# Reading minibinder mutations against an NlpC/P60 family protein

This site on an NlpC/P60 family protein from Pseudonocardiaceae poses a mixed chemical problem. Its loops place acids, arginines and hydroxyl groups close together, while its strands present aromatic and aliphatic side chains. A binder has to cover the nonpolar surface and also replace the hydrogen bonds that polar groups give up when water is displaced.

Target sequence: MATPQKVETSARLGSPIRRSEIIERAESWLRPSVPYHTTKFHHNEFGIYRTDCSGYVSMAWGLPARRGGLDTLGLASVSEPIERDELRAGDVLLRTEGSRLIRHVAVFHEWTGEDRTAYWGFEQSGGAGTVHRMVTYPYGGLEHYLPRRYLNVIQY

Starting minibinder, 63 residues: SKEDLLTPEERKFYDKLEKLDKKNEPLEKEHGAPGFDSFSTDFKKMTDREWEILEEIAKKLTS

Predicted starting complex, target first:
């Protein structure tokens, strides 16, 4: 019988997912942009997930939709830390430090230039909803945001 | 209106969620975060039935 921790971690993971599908999912809330709400879900072809920042990333990563996805601490539990130069499409910049009022997460898409000072990110942002916009690395220059990779991303 | 599709039970819960959403909006602005990680506090105590109602509301009001 699996240990309680091993079973709980397995229940939080979705099926293996390609980076191209993560981006396809991230784009699916852009047009029209899904409004940000702390208390609501959005339903599309990829399932039903919460419309806050961590709900959106749970959707993009294809995590189980139970309770609309994981929160930011849950996203940390299904991902691993990576280095800045390892960032690829579908990885995230994740802040778990601090209160729930300042935690946030954004999906890395691609660097804007060779100096790697800014990237195009997908995120579900308060006031703006779903956006694809330039973000100063790691997130508005805030070093509390750390690069992480979903445990079940498939490499080509 | 798509809200007309809600049952009385769903409508009652929807109204409760609207109050929570309005409560959280000023806190987000005060702390300056682009997002608010609501799941860590307000939703931990919800029953499975309440989650099912939320999902039905989402199906009826979005897609």
């Amino acid at each position: 019988m699996a240990t309680p921790q091993k079973v709980e971690t397995s229940a939080r993971l979705g099926s293996p997912i390609r980076r191209s599908e993560i981006i396809e999912r991230a784009e699916s809330w852009l047009r029209p942009s899904v409004p940000y709400h702390t208390t609501k879900f959005h339903h599309n072809e990829f399932g039903i997930y919460r419309t806050d920042c961590s709900g959106y990333v749970s959707m993009a990563w294809g995590l189980p939709a139970r309770r609309g996805g994981l929160d930011t601490l849950g996203l940390a539990s299904v991902s691993e830390p990576i280095e800045r130069d390892e960032l690829r499409a579908g990885d995230v910049l994740l802040r778990t430090e601090g209160s729930r009022l300042i935690r946030h997460v954004a999906v890395f898409h691609e660097w804007t230039g060779e100096d790697r000072t800014a990237y195009w990110g997908f995120e579900q942002s308060g006031g703006a909803g779903t956006v694809h916009r330039m973000v100063t690395y790691p997130y508005g220059g805030l070093e509390h945001y750390l690069p992480r990779r979903y445990l079940n991303v498939i490499q080509y | 209106s798509k809200e007309d599709l809600l049952t009385p039970e769903e409508r009652k819960f929807y109204d409760k969620l609207e109050k929570l959403d309005k409560k959280n909006e000023p806190l987000e602005k005060e702390h300056g975060a682009p997002g608010f990680d609501s799941f860590s506090t307000d939703f931990k105590k919800m029953t499975d039935r309440e989650w099912e109602i939320l999902e039905e509301i989402a199906k009826k009001l979005t897609s």

All structures and binding effects here are computed, not measured. Each variant is built from and compared with the best design so far, called the reference.

## E18D

E18D scores above the starting design and becomes the reference. This position in the binder's first helix keeps its salt bridge to target Lys40, and aspartate also packs against that lysine. The charge is unchanged, so the shorter side chain probably just fits better.

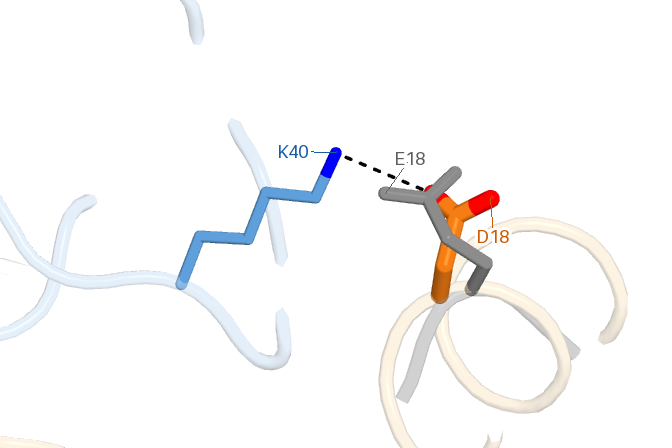
E18D beside target Lys40, with the old side chain gray, the new one orange and the target blue. The close-ups each come from a single predicted structure, whose polar contacts are dashed; the text follows the consensus of the predictions, so the two can differ.

## L20M, D21A and E28R

With L20M, D21A and E28R, predicted binding is weaker, so the reference stays. Binder Asp21 hydrogen-bonds to target His37 and Thr38, whereas alanine only rests against Thr39. In the same helix, Met20 has no stable partner, Arg28 meets target Gly126, and Asp18 loses its salt bridge. Removing Asp21's hydrogen bonds is a plausible cause, though no variant isolates it.

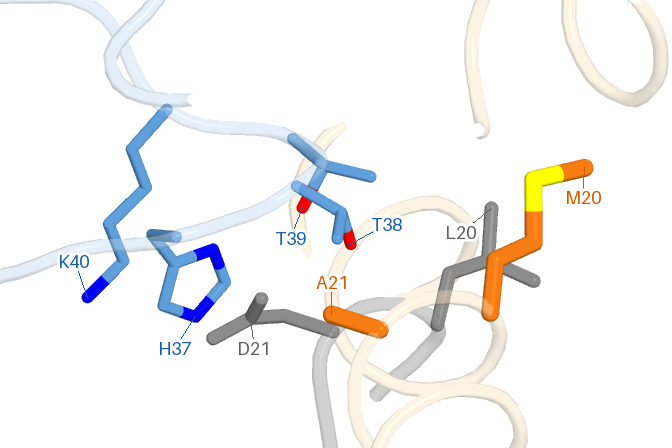
D21A and L20M with target His37, Thr38, Thr39 and Lys40.

## L54I

L54I is predicted to stabilize the complex and is carried forward. Both isomers pack against target Phe41 from the binder's third helix, while binder Ser38 loses a hydrogen bond to the backbone of target Thr38. Isoleucine's branching may suit the ring better, but the contacts do not explain the gain.

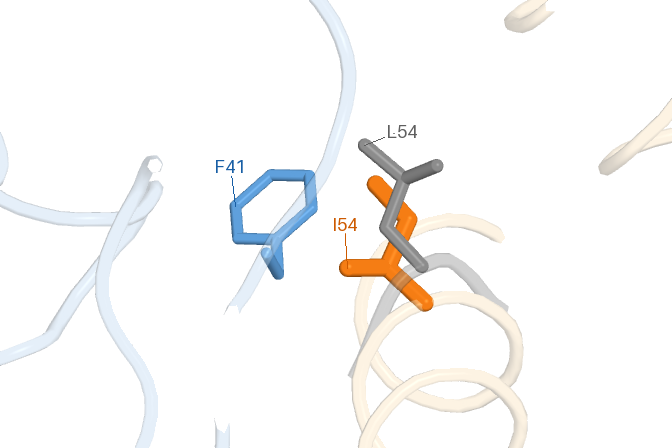
L54I beside target Phe41.

## L20M, H31R and E55I

The combination of L20M, H31R and E55I is inferior by the score and is dropped. Binder Arg31 keeps histidine's contact with target Leu101, adds a hydrogen bond to its backbone and reaches Ile102. The other mutated positions keep their partners. However, binder Asp21 stops packing against target Thr39, and binder Ala58 leaves target Phe41, so losses elsewhere may outweigh the local gain.

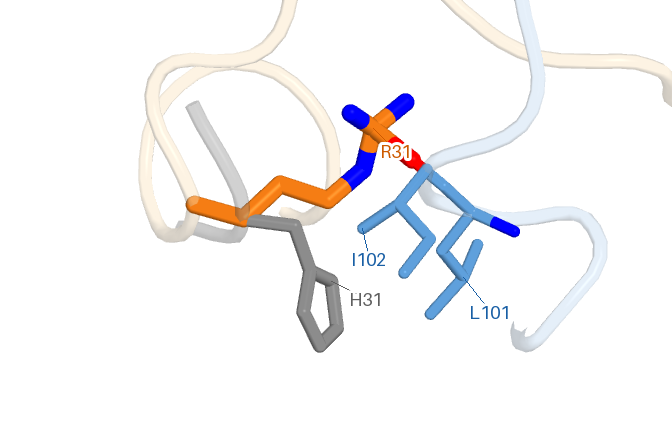
H31R with target Leu101 and Ile102.

## F39G

F39G scores level with the reference and is not adopted here. The binder's second helix gives up phenylalanine's contact with target Thr39, while the glycine backbone hydrogen-bonds to target Asp52. Binder Ser38 also regains its bond to the backbone of target Thr38. The polar gains seem to offset the lost packing.

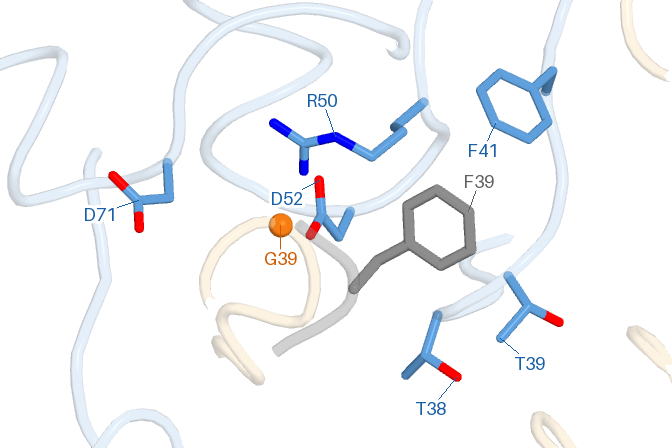
F39G among target Thr38, Thr39, Phe41, Arg50, Asp52 and Asp71.

## P34I, F39N and I54V

Together, P34I, F39N and I54V leave predicted binding about the same, and none is kept. In the binder's loop, Ile34 still lies against target His104 and Tyr139, but its backbone hydrogen-bonds to His104 in place of Gly126. Binder Asn39 contacts target Asp71, and binder Val54 stays on target Phe41. These may be broadly equivalent exchanges.

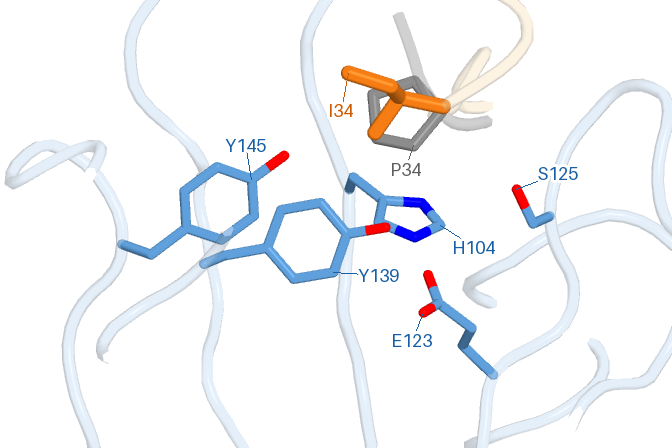
P34I with target His104, Glu123, Ser125, Tyr139 and Tyr145.

## P26K, F39G and W51I

The modelled interaction gets stronger with P26K, F39G and W51I, and all three enter the reference. Binder Gly39 and Ser38 hydrogen-bond to target Asp52, and binder Thr41 bonds to target Arg100. In the third helix, Ile51 retains tryptophan's contacts with target Phe41 and Arg67.

Binder Lys26 makes no lasting target contact, although replacing a proline could steady the first helix. Since F39G alone is neutral, the gain presumably needs at least one of the other mutations.

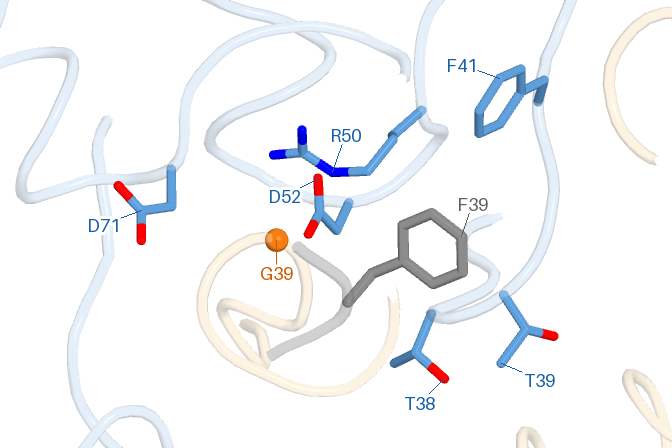
F39G with target Thr38, Thr39, Phe41, Arg50, Asp52 and Asp71.

## E28M

E28M is superior by the score and becomes the reference. Glutamate in the binder's first helix only grazes target Tyr36 and Gly126, whereas methionine packs against Tyr36. A flexible nonpolar chain probably suits that ring better than a carboxylate, which is costly to strip of water. Binder Asp37 also gains packing against target Arg100 and Arg103, and binder Asp42 forms a salt bridge with Arg100.

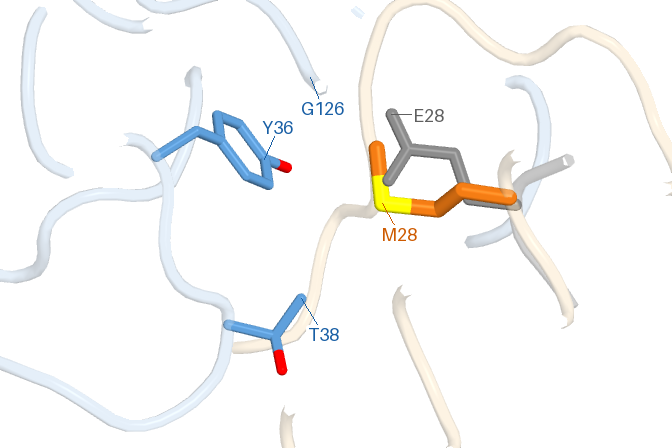
E28M near target Tyr36, Thr38 and Gly126.

## P34K, G39Q and T62Y

The variant with P34K, G39Q and T62Y roughly ties with the reference, which stays. Binder Lys34 loses contact with target Tyr139, and binder Gln39 trades the bond to target Asp52 for packing against Arg50 and Asp71. Near the binder's C-terminus, Tyr62 hydrogen-bonds to target Lys40, but binder Tyr14 and Asp18 lose their bonds to it. That lysine appears simply to change partners.

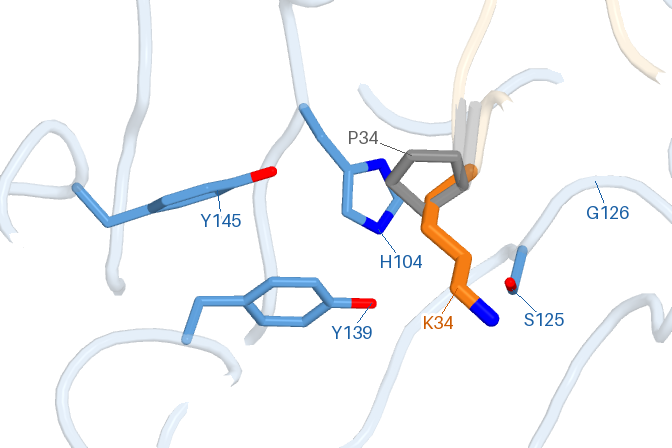
P34K with target His104, Ser125, Gly126, Tyr139 and Tyr145.

## P34K

On its own, P34K leaves the modelled interaction essentially unchanged and is not retained. Lysine preserves proline's packing against target His104 and Tyr139 and the backbone bond to Gly126, despite sitting near the like charge of target Arg133. Its methylene groups may stand in for the proline ring.

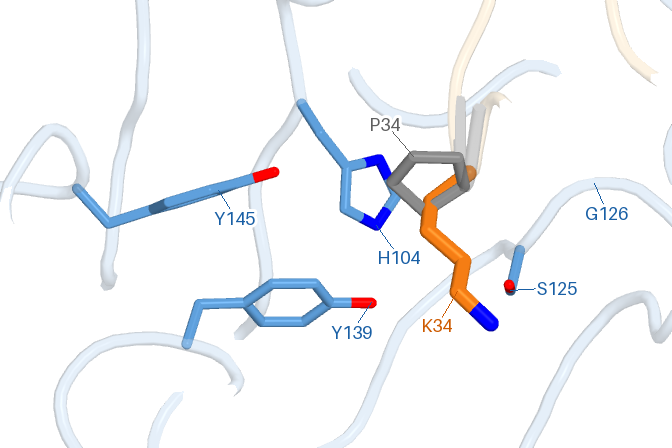
P34K beside target His104, Ser125, Gly126, Tyr139 and Tyr145.

## L27W, G39D and A58T

Predicted binding is far weaker with L27W, G39D and A58T, and the set is discarded. The variant cannot be placed reliably on the target, so any explanation rests on the reference. There, binder Leu27 skims target Leu101, binder Gly39 bonds to target Asp52, and binder Ala58 sits against target Phe41. A new acid could repel Asp52, and either of the other larger residues could crowd its surroundings.

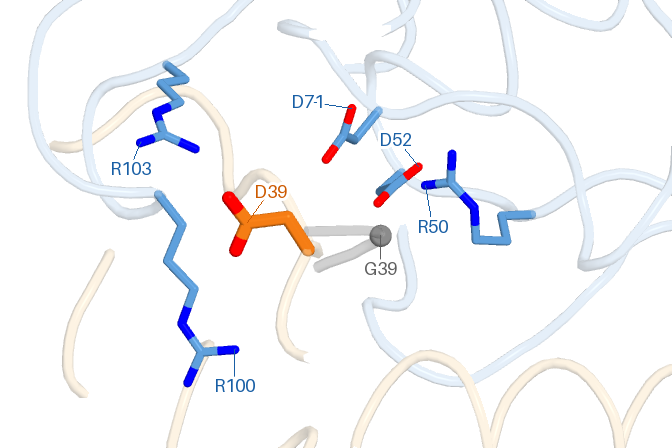
G39D laid onto the reference pose, with target Arg50, Asp52, Asp71, Arg100 and Arg103.

## D37S, I51V and A58K

Combining D37S, I51V and A58K gives a variant that scores far below the reference and is dropped. Although close to target Asp52 and Asp71, the binder's loop residue Asp37 hydrogen-bonds to target Ser54, Thr72 and the Arg100 backbone, with extensive packing around it. Serine retains only the bond to Ser54.

Binder Val51 stays on target Arg67, and binder Lys58 keeps target Phe41 while reaching Ile48 and Ala65. The lost Asp37 network is the leading suspect, but the other mutations may contribute.

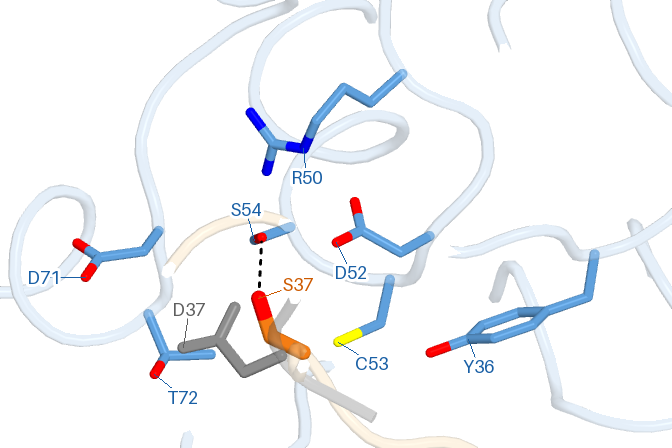
D37S among target Tyr36, Arg50, Asp52, Cys53, Ser54, Asp71 and Thr72.

## L27I

L27I makes no appreciable difference to predicted binding, so leucine stays. From the first helix, isoleucine packs against target Leu101, which leucine only brushes. Binder Ala33 joins that contact, but binder Pro34 loses target Tyr139, possibly cancelling the benefit.

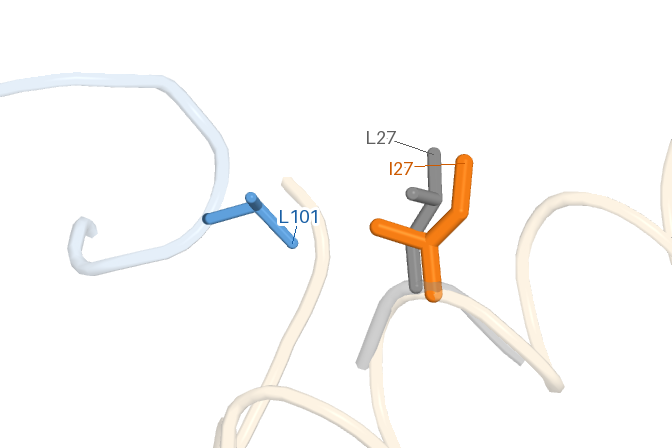
L27I beside target Leu101.

## D48I

D48I is predicted to destabilize the complex and is rejected. Asp48, in the binder's third helix, forms a salt bridge with target Arg67, while isoleucine hardly reaches that residue. Losing the charge pair with little packing in return likely explains the decline.

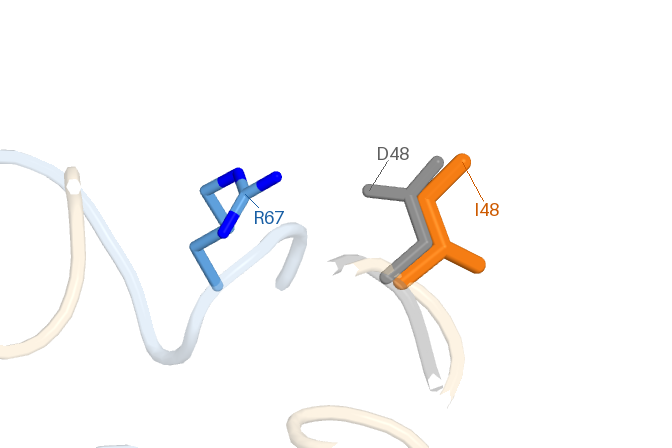
D48I beside target Arg67.

## K59S

K59S scores on a par with the reference and is not carried forward. Lysine in the binder's third helix lies against target His43 and Ile48, whereas serine hydrogen-bonds to His43. A short polar contact apparently substitutes for the long side chain's packing.

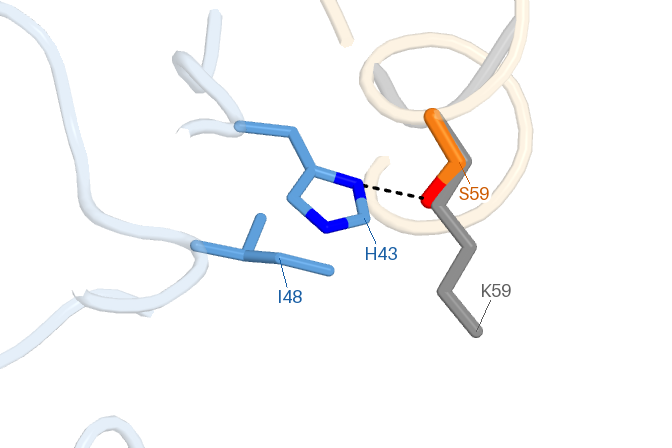
K59S with target His43 and Ile48.

## D42V

With D42V, the modelled interaction holds steady, and the reference is kept. The binder's second helix loses its salt bridge to target Arg100 and the Gly39 bond to target Asp52, and valine only grazes target Thr38 and Thr39. New packing between binder Ala33 and target Leu101 may compensate, or this salt bridge may contribute little.

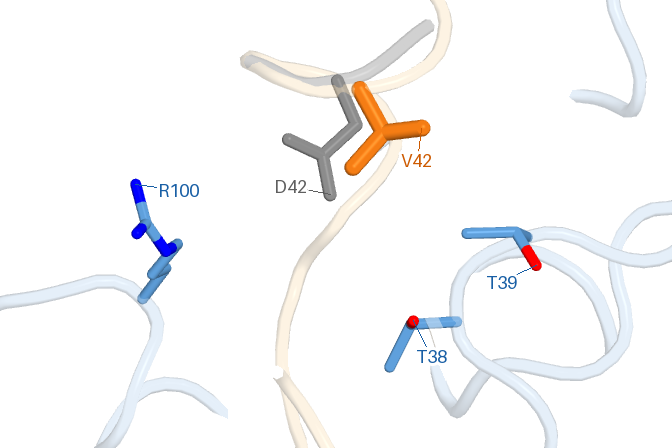
D42V with target Thr38, Thr39 and Arg100.

## The resulting design

The best design carries E18D, P26K, E28M, F39G, W51I and L54I. It scores far above the start, and its interface is predicted with confidence.

Final sequence: SKEDLLTPEERKFYDKLDKLDKKNEKLMKEHGAPGFDSGSTDFKKMTDREIEIIEEIAKKLTS

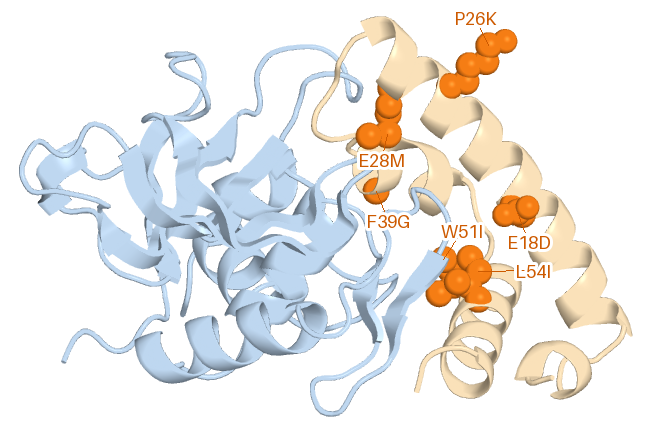
The whole complex, with the target pale blue, the binder pale orange and side chains that differ from the start as orange spheres.

## What this target wants from a binder

Along the binder's first helix, the predictions favor a short acid at 18 for target Lys40 and a nonpolar chain such as methionine at 28 for target Tyr36. In the third helix, they favor an acid at 48 for target Arg67 and isoleucine at 54 for target Phe41. Single mutations support each of these choices.

Binder Asp21 and Asp37 appear to carry the polar core, the former bonding to target His37 and Thr38, the latter to Ser54 and Thr72. Both look worth keeping, as does the binder's small Ala58 against target Phe41, though that evidence comes from combined mutations. Likewise, binder Lys26, Gly39 and Ile51 are favored as a set. Binder positions 34, 42 and 59 tolerate the substitutions tried.

The predictions argue against removing the charge at binder position 48 and, less certainly, against shortening Asp21 or Asp37, putting an acid at 39, or adding bulk at 27 or 58. They also favor judging any new contact by what the rest of the interface gives up to make it.